User: What chemical problem does the ECF RNA polymerase sigma factor RpoE from Blautia pose for a nanobody?

Target sequence: MRINEDNFVEQLKFRNEKALEYVIDNYGRIVKSVIKKHLFSLEYYQEECINDVFLAVWENINSYRAEKSSFTNWIAGISRYKAIDYKRKYLNREQAENLDDVVAGEEDREQLKLIEKELSEEMEEMLSCLNPEDRELFMKLYVDEMEPEEVSRQTGIKKDVIYNRVSRGKRKIRKLFSGQKGENSYEQ

Starting nanobody: DVQLVESGGGLVQAGGSLGLSCAASGTIGEYNIMGWYRQAPGKQREMVATSSRSGETDYADSAKGRFTISRDNAKNTVYLQMNSLKPEDTAVYYCNYENYKKVLYSKDYWGQGTQVTVSS

This is the structural model for those sequences.
């Protein structure tokens, strides 16, 4: 049976694993975008968090209510919630007891929107120190996961210059936010 | 792992000049940024100058016009020529090697540091 936008939710509910592949192929960019933006400081854990989102979709699809939110909004909400749990776990050194206990509902959706707003603002603050060109470059490399060869072709910027701008941008971000958290990336 | 060998520090009078060098060896990434940082007593370590392999450079405002960074890519060596030195340039100077195996993911390697002291 071919999985498409009209049937993948139903096929997930029927436990068709091809429907999960459809979600990964068609919604994976949204999930990656949310996770990378919110777990910017926890790069090591991003892939695990992304995988947990797809597992949560698989395990909780029966709680999805299309009349209350689009699938895009629902999976983005799960992604934000998982990112917050990872941030709490690894920044506060606490073990996550149940990363899958959050189910997107109407009340949970409103709460997740507030959290998304705060996390998006944090990411925007961190990137606000970059000029528009460097911010766009970081978004292409980090959020869109573009290869530096492709970015170079699109922009005309040499790859070596791309790496230099990445280094400079990281330095600016570390300088501006080290005093807020007391972190110093140069301490070693 | 990357190993860094620094040389060139010392004591100099205000207005004088010093040259620093730093040679990198070991696992060399296709893309890397080499540079010099410094740390005065009681202060945070700060960037002085950096250079990419193709010669793209960045300088701290305090270094512009007085310091020049250059590279010899065949030797994986970075140089810092410091002119018109001032007492406030007194610090431990650290070589940095920022190794990129993936475009956003780098590992920093640091030298042991070399003391530069500028007397008035």
């Amino acid at each position: 049976m071919r999985i498409n936008e009209d049937n993948f939710v139903e096929q997930l509910k029927f436990r068709n694993e091809k429907a999960l592949e459809y979600v990964i192929d068609n919604y994976g960019r949204i999930v990656k975008s949310v996770i990378k933006k919110h777990l910017f400081s926890l790069e090591y854990y991003q892939e695990e968090c992304i995988n947990d989102v797809f597992l949560a979709v698989w395990e909780n699809i029966n709680s999805y209510r299309a009349e209350k939110s689009s699938f895009t909004n629902w999976i983005a909400g799960i992604s934000r919630y998982k990112a917050i749990d990872y941030k709490r776990k690894y920044l506060n050194r606490e073990q996550a007891e149940n990363l899958d206990d959050v189910v997107a509902g109407e009340e949970d959706r409103e709460q997740l929107k507030l959290i998304e707003k705060e996390l998006s603002e944090e990411m925007e603050e961190m990137l606000s120190c970059l000029n528009p060109e460097d911010r766009e470059l970081f978004m292409k490399l980090y959020v869109d996961e573009m290869e530096p060869e492709e970015v170079s072709r699109q922009t005309g910027i040499k790859k070596d210059v791309i790496y230099n701008r990445v280094s400079r941008g990281k330095r600016k971000i570390r300088k501006l936010f080290s005093g807020q958290k007391g972190e110093n990336s140069y301490e070693q | 792992d990357v190993q860094l060998v620094e040389s060139g520090g010392g004591l100099v009078q205000a207005g004088g000049s010093l040259g620093l060098s730093c040679a990198a060896s070991g696992t060399i990434g296709e893309y890397n940024i080499m540079g010099w940082y410094r740390q005065a007593p009681g202060k945070q370590r700060e960037m002085v100058a950096t250079s990419s392999r193709s010669g793209e450079t960045d300088y701290a405002d305090s270094a512009k016009g007085r310091f020049t960074i250059s590279r010899d890519n065949a030797k994986n060596t970075v140089y810092l020529q410091m002119n018109s030195l001032k007492p406030e340039d007194t610090a431990v100077y650290y070589c940095n090697y920022e190794n990129y195996k993936k475009v956003l993911y780098s590992k920093d390697y640091w030298g042991q540091g070399t003391q530069v002291t500028v007397s008035s």

Reply: Its helices mix greasy side chains with acidic and basic ones, so a binder must cover the former without burying charges unpartnered. Every structure and effect here is computed, not measured. Numbering runs sequentially along each chain. Substituted residues are the nanobody's, and their partners are the target's. Each mutant is compared with the reference, the best design so far.

User: What about aspartate in place of Ser52 and asparagine in place of Tyr100?

Reply: Ser52 in CDR2 hydrogen-bonds to Asp160, and Tyr100 in CDR3 rests on Tyr163 and Val166. Predicted binding is reduced, with no reliable pose. Repulsion from Asp160 or lost aromatic packing could be responsible.

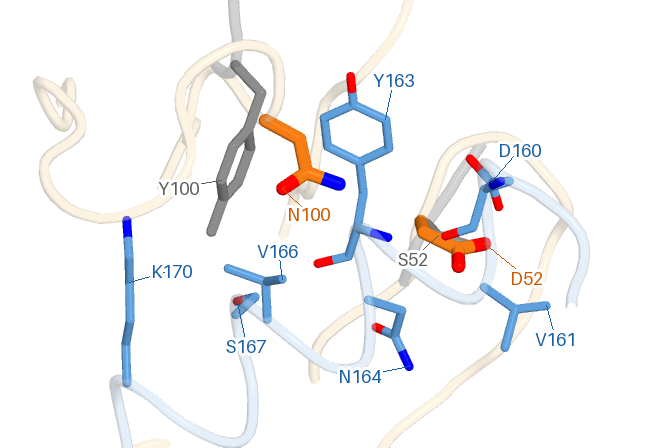
Asp52 and Asn100 near target Asp160 and Tyr163, with old side chains gray, new ones orange and target residues blue. Throughout, dashed lines are the polar contacts of just the one model drawn; a bond that most other predictions lack is treated as absent in the text.

User: And tyrosine in place of Asn99, with phenylalanine in place of Lys101?

Reply: Neither original CDR3 residue holds a steady contact. Predicted binding improves, and this mutant becomes the reference. The pose shifts: both rings meet Glu17, and Phe101 also reaches Leu20. The nanobody's Lys102 gains Ile24, while its Leu104 leaves Phe138 and Val166. The added packing probably helps, though neither ring is tested alone.

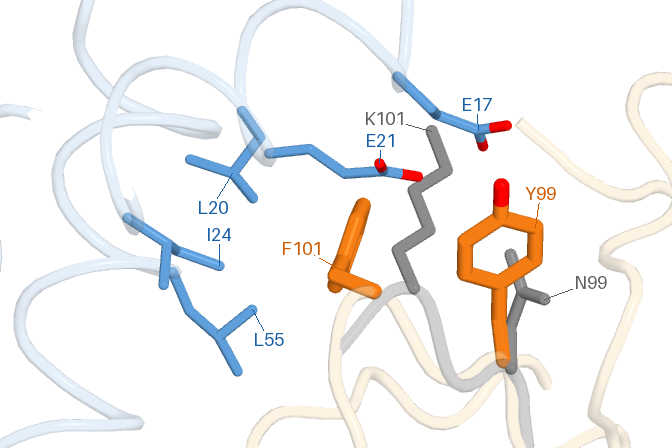
Tyr99 and Phe101 near target Glu17 and Leu20.

User: Asparagine in place of Asp58, and alanine in place of Tyr100?

Reply: Asp58 in CDR2 forms a salt bridge with Arg171, while Tyr100 touches Tyr163 and hydrogen-bonds to Ser167's backbone. Predicted binding is greatly reduced, and the placement is uncertain. Losing either the charge or the ring may explain it.

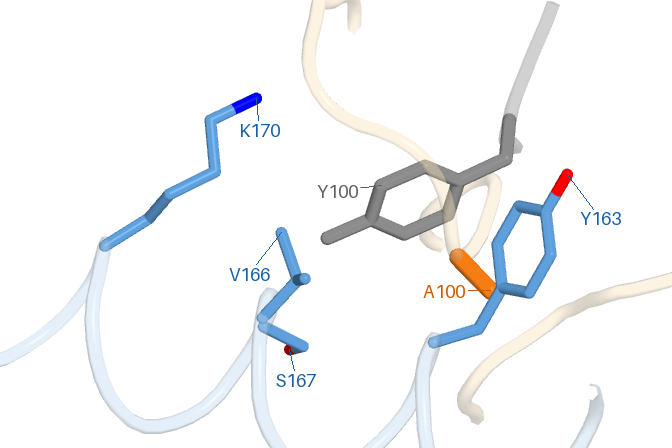
Ala100 near target Tyr163 and Ser167.

User: How about aspartate in place of Tyr105, with serine in place of Asp108?

Reply: In CDR3, Tyr105 lies against Ile24, Ile50, Asn51 and Phe54, while Asp108 grazes Gln188. The pair reduces predicted binding and yields no dependable pose. A carboxylate probably suits that largely nonpolar patch poorly, but the serine may contribute.

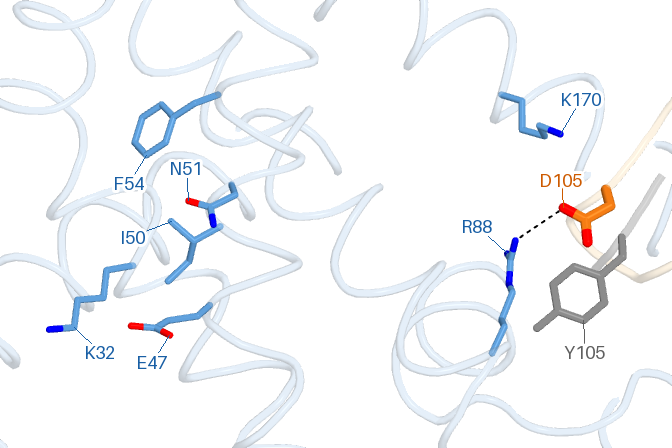
Asp105 near target Ile50, Asn51 and Phe54.

User: What does leucine in place of Asp108 do alone?

Reply: It replaces a residue that only brushes Gln188. Predicted binding is reduced, without a settled pose. So faint a contact does not explain the loss.

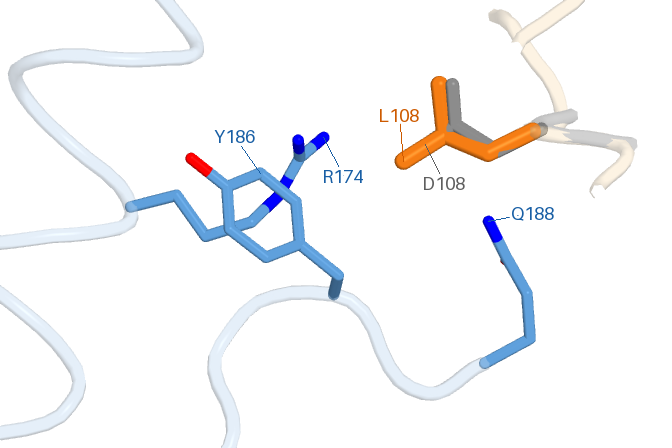
Leu108 near target Tyr186 and Gln188.

User: Asparagine in place of Tyr99, with tryptophan in place of Tyr100?

Reply: Tyr99 leans on Glu17, and Tyr100 engages Tyr163 and Ser167. Predicted binding falls sharply, and no pose is trustworthy. The reversion removes one ring, and tryptophan may fit poorly where the other sat.

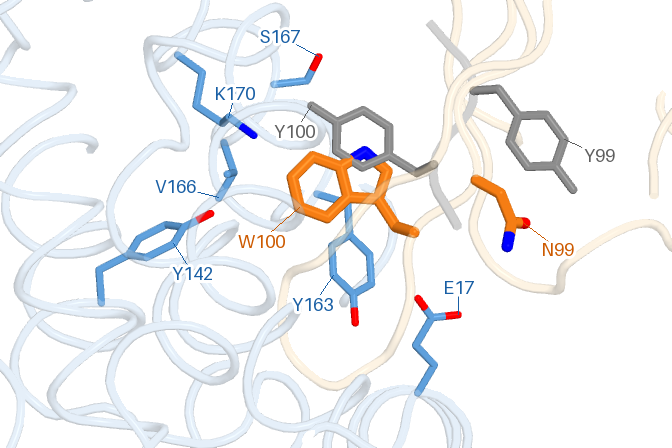
Asn99 and Trp100 near target Glu17 and Tyr163.

User: What happens with isoleucine in place of Lys107?

Reply: This CDR3 lysine touches Leu55 and forms a salt bridge with Glu59. Predicted binding is improved, making this the reference. Ile107 keeps Leu55 and adds Trp58, suggesting that hydrophobic packing here outweighs the ion pair. Elsewhere, the nanobody's Asp1 trades its salt bridge with Arg15 for a backbone hydrogen bond and packing.

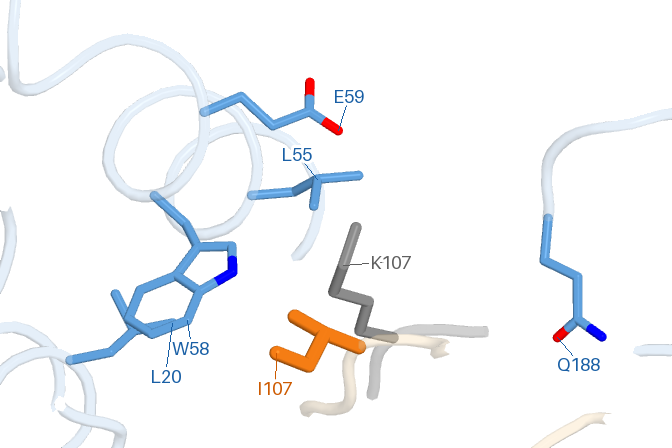
Ile107 near target Leu55, Trp58 and Glu59.

User: Phenylalanine in place of Tyr31, and tyrosine in place of Ser52?

Reply: Tyr31 in CDR1 hydrogen-bonds to Lys159 and lies against it, Asp160 and Tyr163. Ser52 touches Asn164. There is a large reduction in predicted binding, with no clear pose. The missing hydroxyl at 31 or crowding at 52 may be the cause.

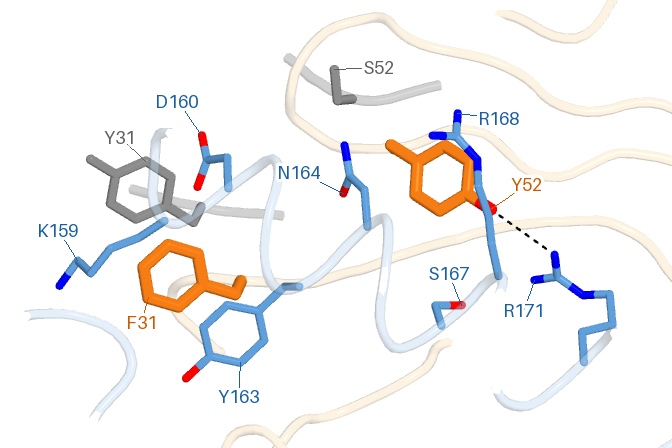
Phe31 and Tyr52 near target Lys159, Asp160 and Asn164.

User: And serine in place of Glu56, with isoleucine in place of Val103?

Reply: Glu56 in CDR2 touches Val161, and Val103 in CDR3 nestles against Leu141, Pro148 and Tyr163. Predicted binding is much reduced. Yet Ser56 hydrogen-bonds to Asn164, and Ile103 adds Ile162 and Val166, so the contacts offer no clear explanation.

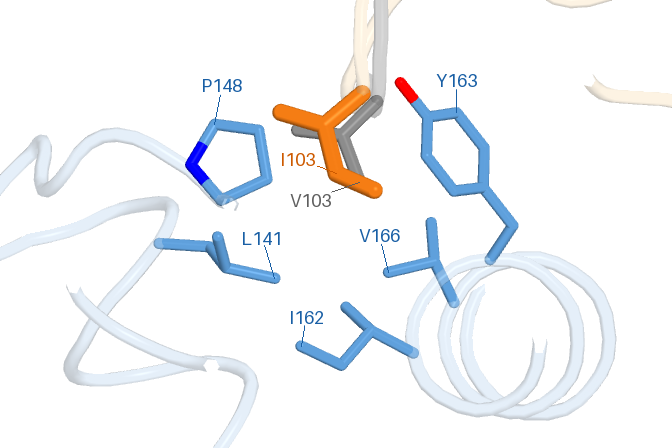
Ile103 among target Leu141, Pro148, Ile162, Tyr163 and Val166.

User: Glutamine in place of Val103, and arginine in place of Ser106?

Reply: Val103 occupies that hydrophobic pocket, and the backbone of Ser106 hydrogen-bonds to Asn51. Predicted binding drops steeply, leaving the pose unresolved. Glutamine may be too large and polar for the pocket, or arginine too bulky.

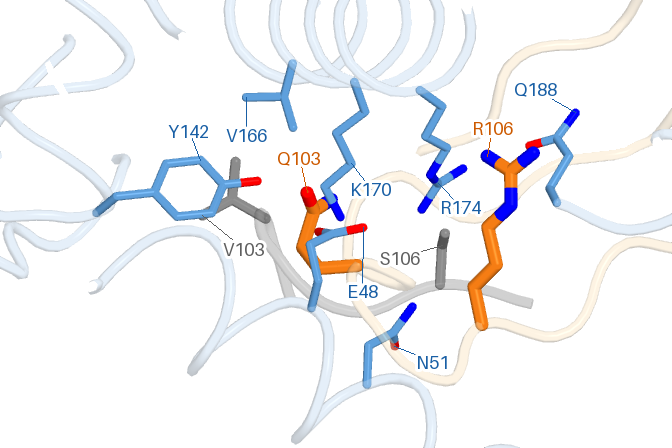
Gln103 and Arg106 near target Asn51, Val166 and Lys170.

User: What about phenylalanine in place of Leu104, with aspartate in place of Ser106?

Reply: Leu104 in CDR3 touches Glu47 and Tyr142, and its backbone hydrogen-bonds to Lys170. Ser106 holds Asn51. Predicted binding is strongly reduced, with no convincing pose. Nearby target glutamates might repel the aspartate, though the ring could also interfere.

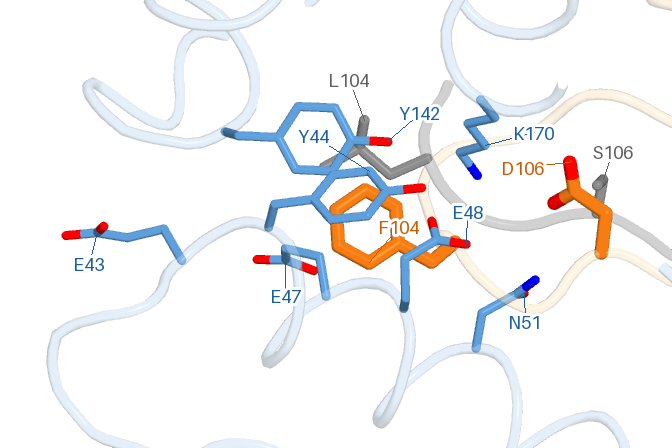
Phe104 and Asp106 near target Glu47, Glu48 and Tyr142.

User: Arginine in place of Lys102, and valine in place of Tyr109?

Reply: In CDR3, Lys102 lies on Ile24 and pairs with Asp25, while Tyr109 hydrogen-bonds to Glu17. The mutant loses much predicted binding and has no reliable pose. Arginine keeps the charge, so its shape or the lost tyrosine may matter.

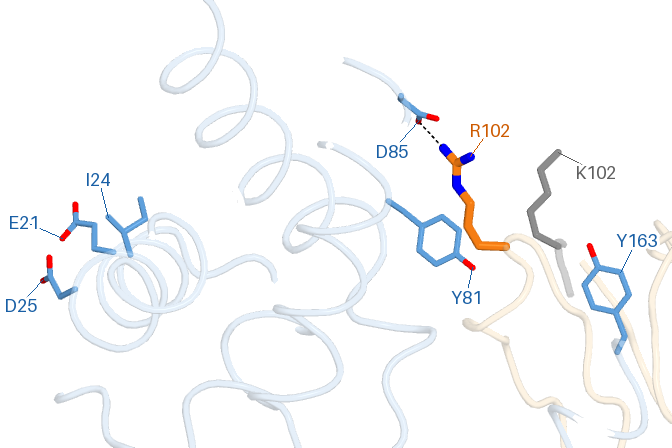
Arg102 near target Ile24 and Asp25.

User: And valine in place of Ser52, with phenylalanine in place of Leu104?

Reply: Ser52 touches Asn164, and Leu104 meets Glu47, Tyr142 and Lys170. Predicted binding is reduced. Val52 contacts Asp160 and Asn164, while Phe104 exchanges Glu47 for Leu141 and Val166. A greasy group beside Asp160, or lost contact with Glu47, may offset the gains.

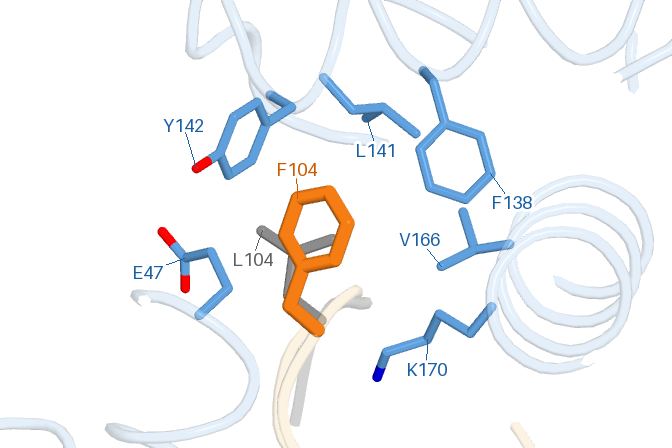
Phe104 near target Leu141, Tyr142 and Val166.

User: Asparagine in place of Ser54, and leucine in place of Tyr99?

Reply: Ser54 in CDR2 hydrogen-bonds to Asp160 through both backbone and side chain, and Tyr99 rests on Glu17. A large fall in predicted binding follows, with the placement in doubt. Asparagine may spoil the close geometry, or leucine may replace the ring poorly.

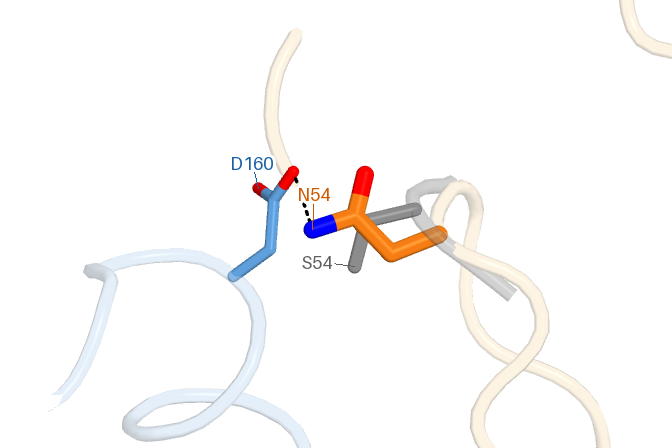
Asn54 near target Asp160.

User: How about glutamate in place of Phe101, with asparagine in place of Lys102?

Reply: Phe101 covers Glu17, Leu20, Glu21 and Ile24, and Lys102 pairs with Asp25. Predicted binding is reduced. The pose moves: Glu101 forms a salt bridge with Arg29, Asn102 skims Thr72 and Tyr163, and the nanobody's Asp1 loses Arg15 and Glu17. The new ion pair apparently cannot compensate.

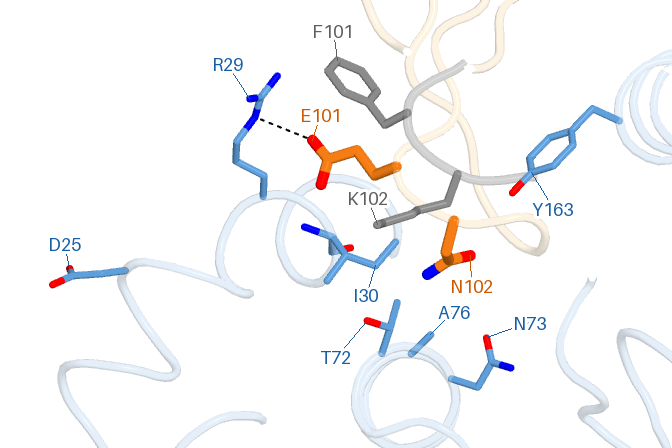
Glu101 and Asn102 near target Arg29, Thr72 and Tyr163.

User: Arginine in place of both Tyr31 and Tyr109?

Reply: These tyrosines hydrogen-bond to Lys159 and Glu17, respectively. Predicted binding is greatly reduced, and no firm pose emerges. Two rings are gone, and Lys159 may repel Arg31.

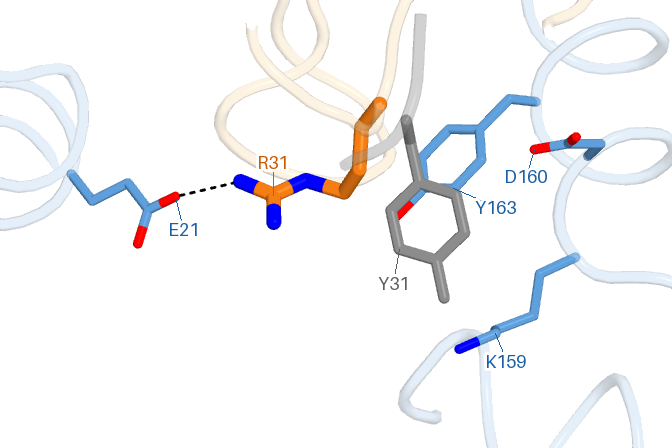
Arg31 near target Lys159, Asp160 and Tyr163.

User: Histidine in place of Thr27, and glutamine in place of Leu104?

Reply: Thr27 in CDR1 touches and hydrogen-bonds to Glu17, while Leu104 meets Glu47, Tyr142 and Lys170. The pair improves predicted binding and becomes the reference. Both keep those partners, His27 adds Asn16, and the nanobody's Glu56 gains a salt bridge with Arg165. Glutamine may suit its charged surroundings, but the credit cannot be divided.

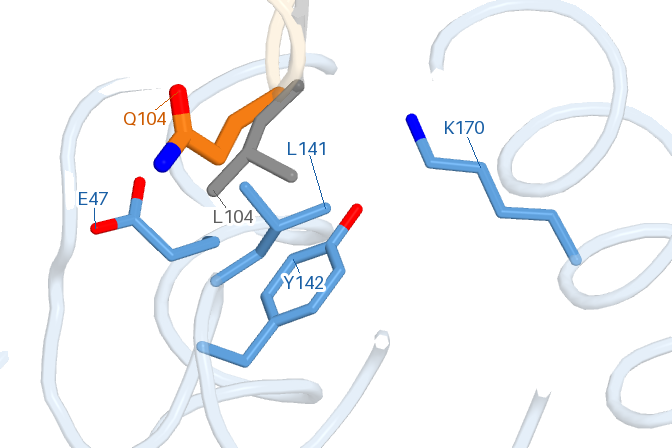
Gln104 near target Glu47, Tyr142 and Lys170.

User: In this background, what about leucine in place of Asp108?

Reply: Asp108 now has no steady target contact. Predicted binding is sharply reduced. Leu108 makes none either, and although the nanobody's Gln104 and Ile107 gain contacts, nothing at the interface explains the loss. Aspartate might support the loop's shape.

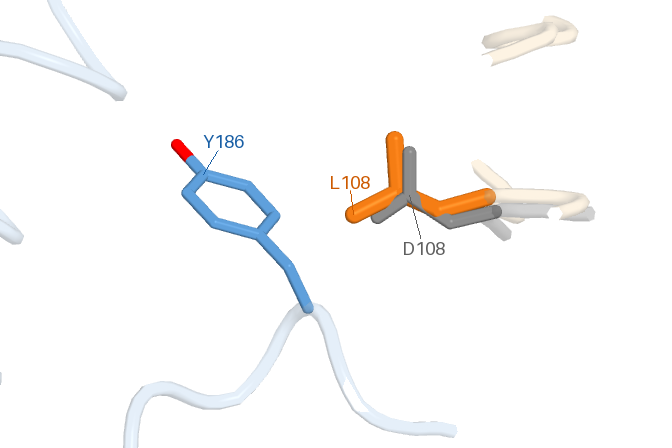
Leu108 near target Tyr186.

User: Which design is best overall, and what does this target want?

Reply: The best carries His27, Tyr99, Phe101, Gln104 and Ile107. Its modelled interface is confident, and predicted binding is greatly improved over the start.

Final nanobody: DVQLVESGGGLVQAGGSLGLSCAASGHIGEYNIMGWYRQAPGKQREMVATSSRSGETDYADSAKGRFTISRDNAKNTVYLQMNSLKPEDTAVYYCNYEYYFKVQYSIDYWGQGTQVTVSS

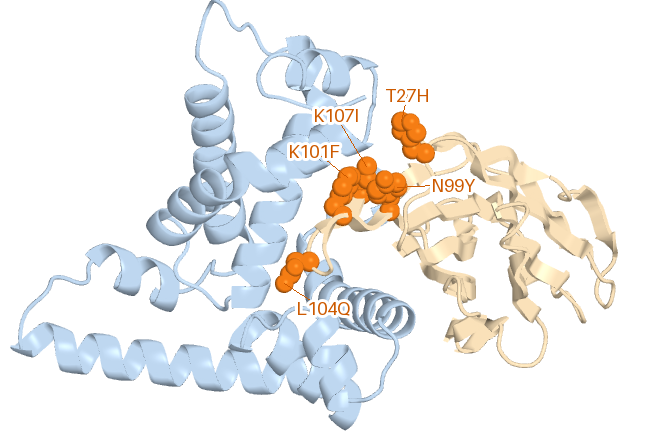
The whole final complex, target pale blue and nanobody pale orange, with side chains that differ from the start as orange spheres.

The predictions favor a CDR3 that spreads rings across the target: Tyr99 and Phe101 around Glu17 and Leu20, Tyr100 on Tyr163, and Tyr105 against Ile50 and Phe54. They also favor compact Val103 by Leu141, hydrophobic Ile107 by Trp58, and tolerate polar Gln104 by Glu47.

Polar contacts complete the modelled interface. The nanobody's Tyr31 bonds to Lys159, its small Ser52 and Ser54 to Asp160, and its His27 and Tyr109 to Glu17. Its Glu56, Asp58 and Lys102 pair with Arg165, Arg168 and Asp25.

The predictions disfavor stripping those rings, enlarging residues 52, 54, 103 or 106, and placing like charges together, though these lessons come from paired substitutions. The one loss traced to a single change is leucine in place of Asp108, so that aspartate is best kept even without a target partner.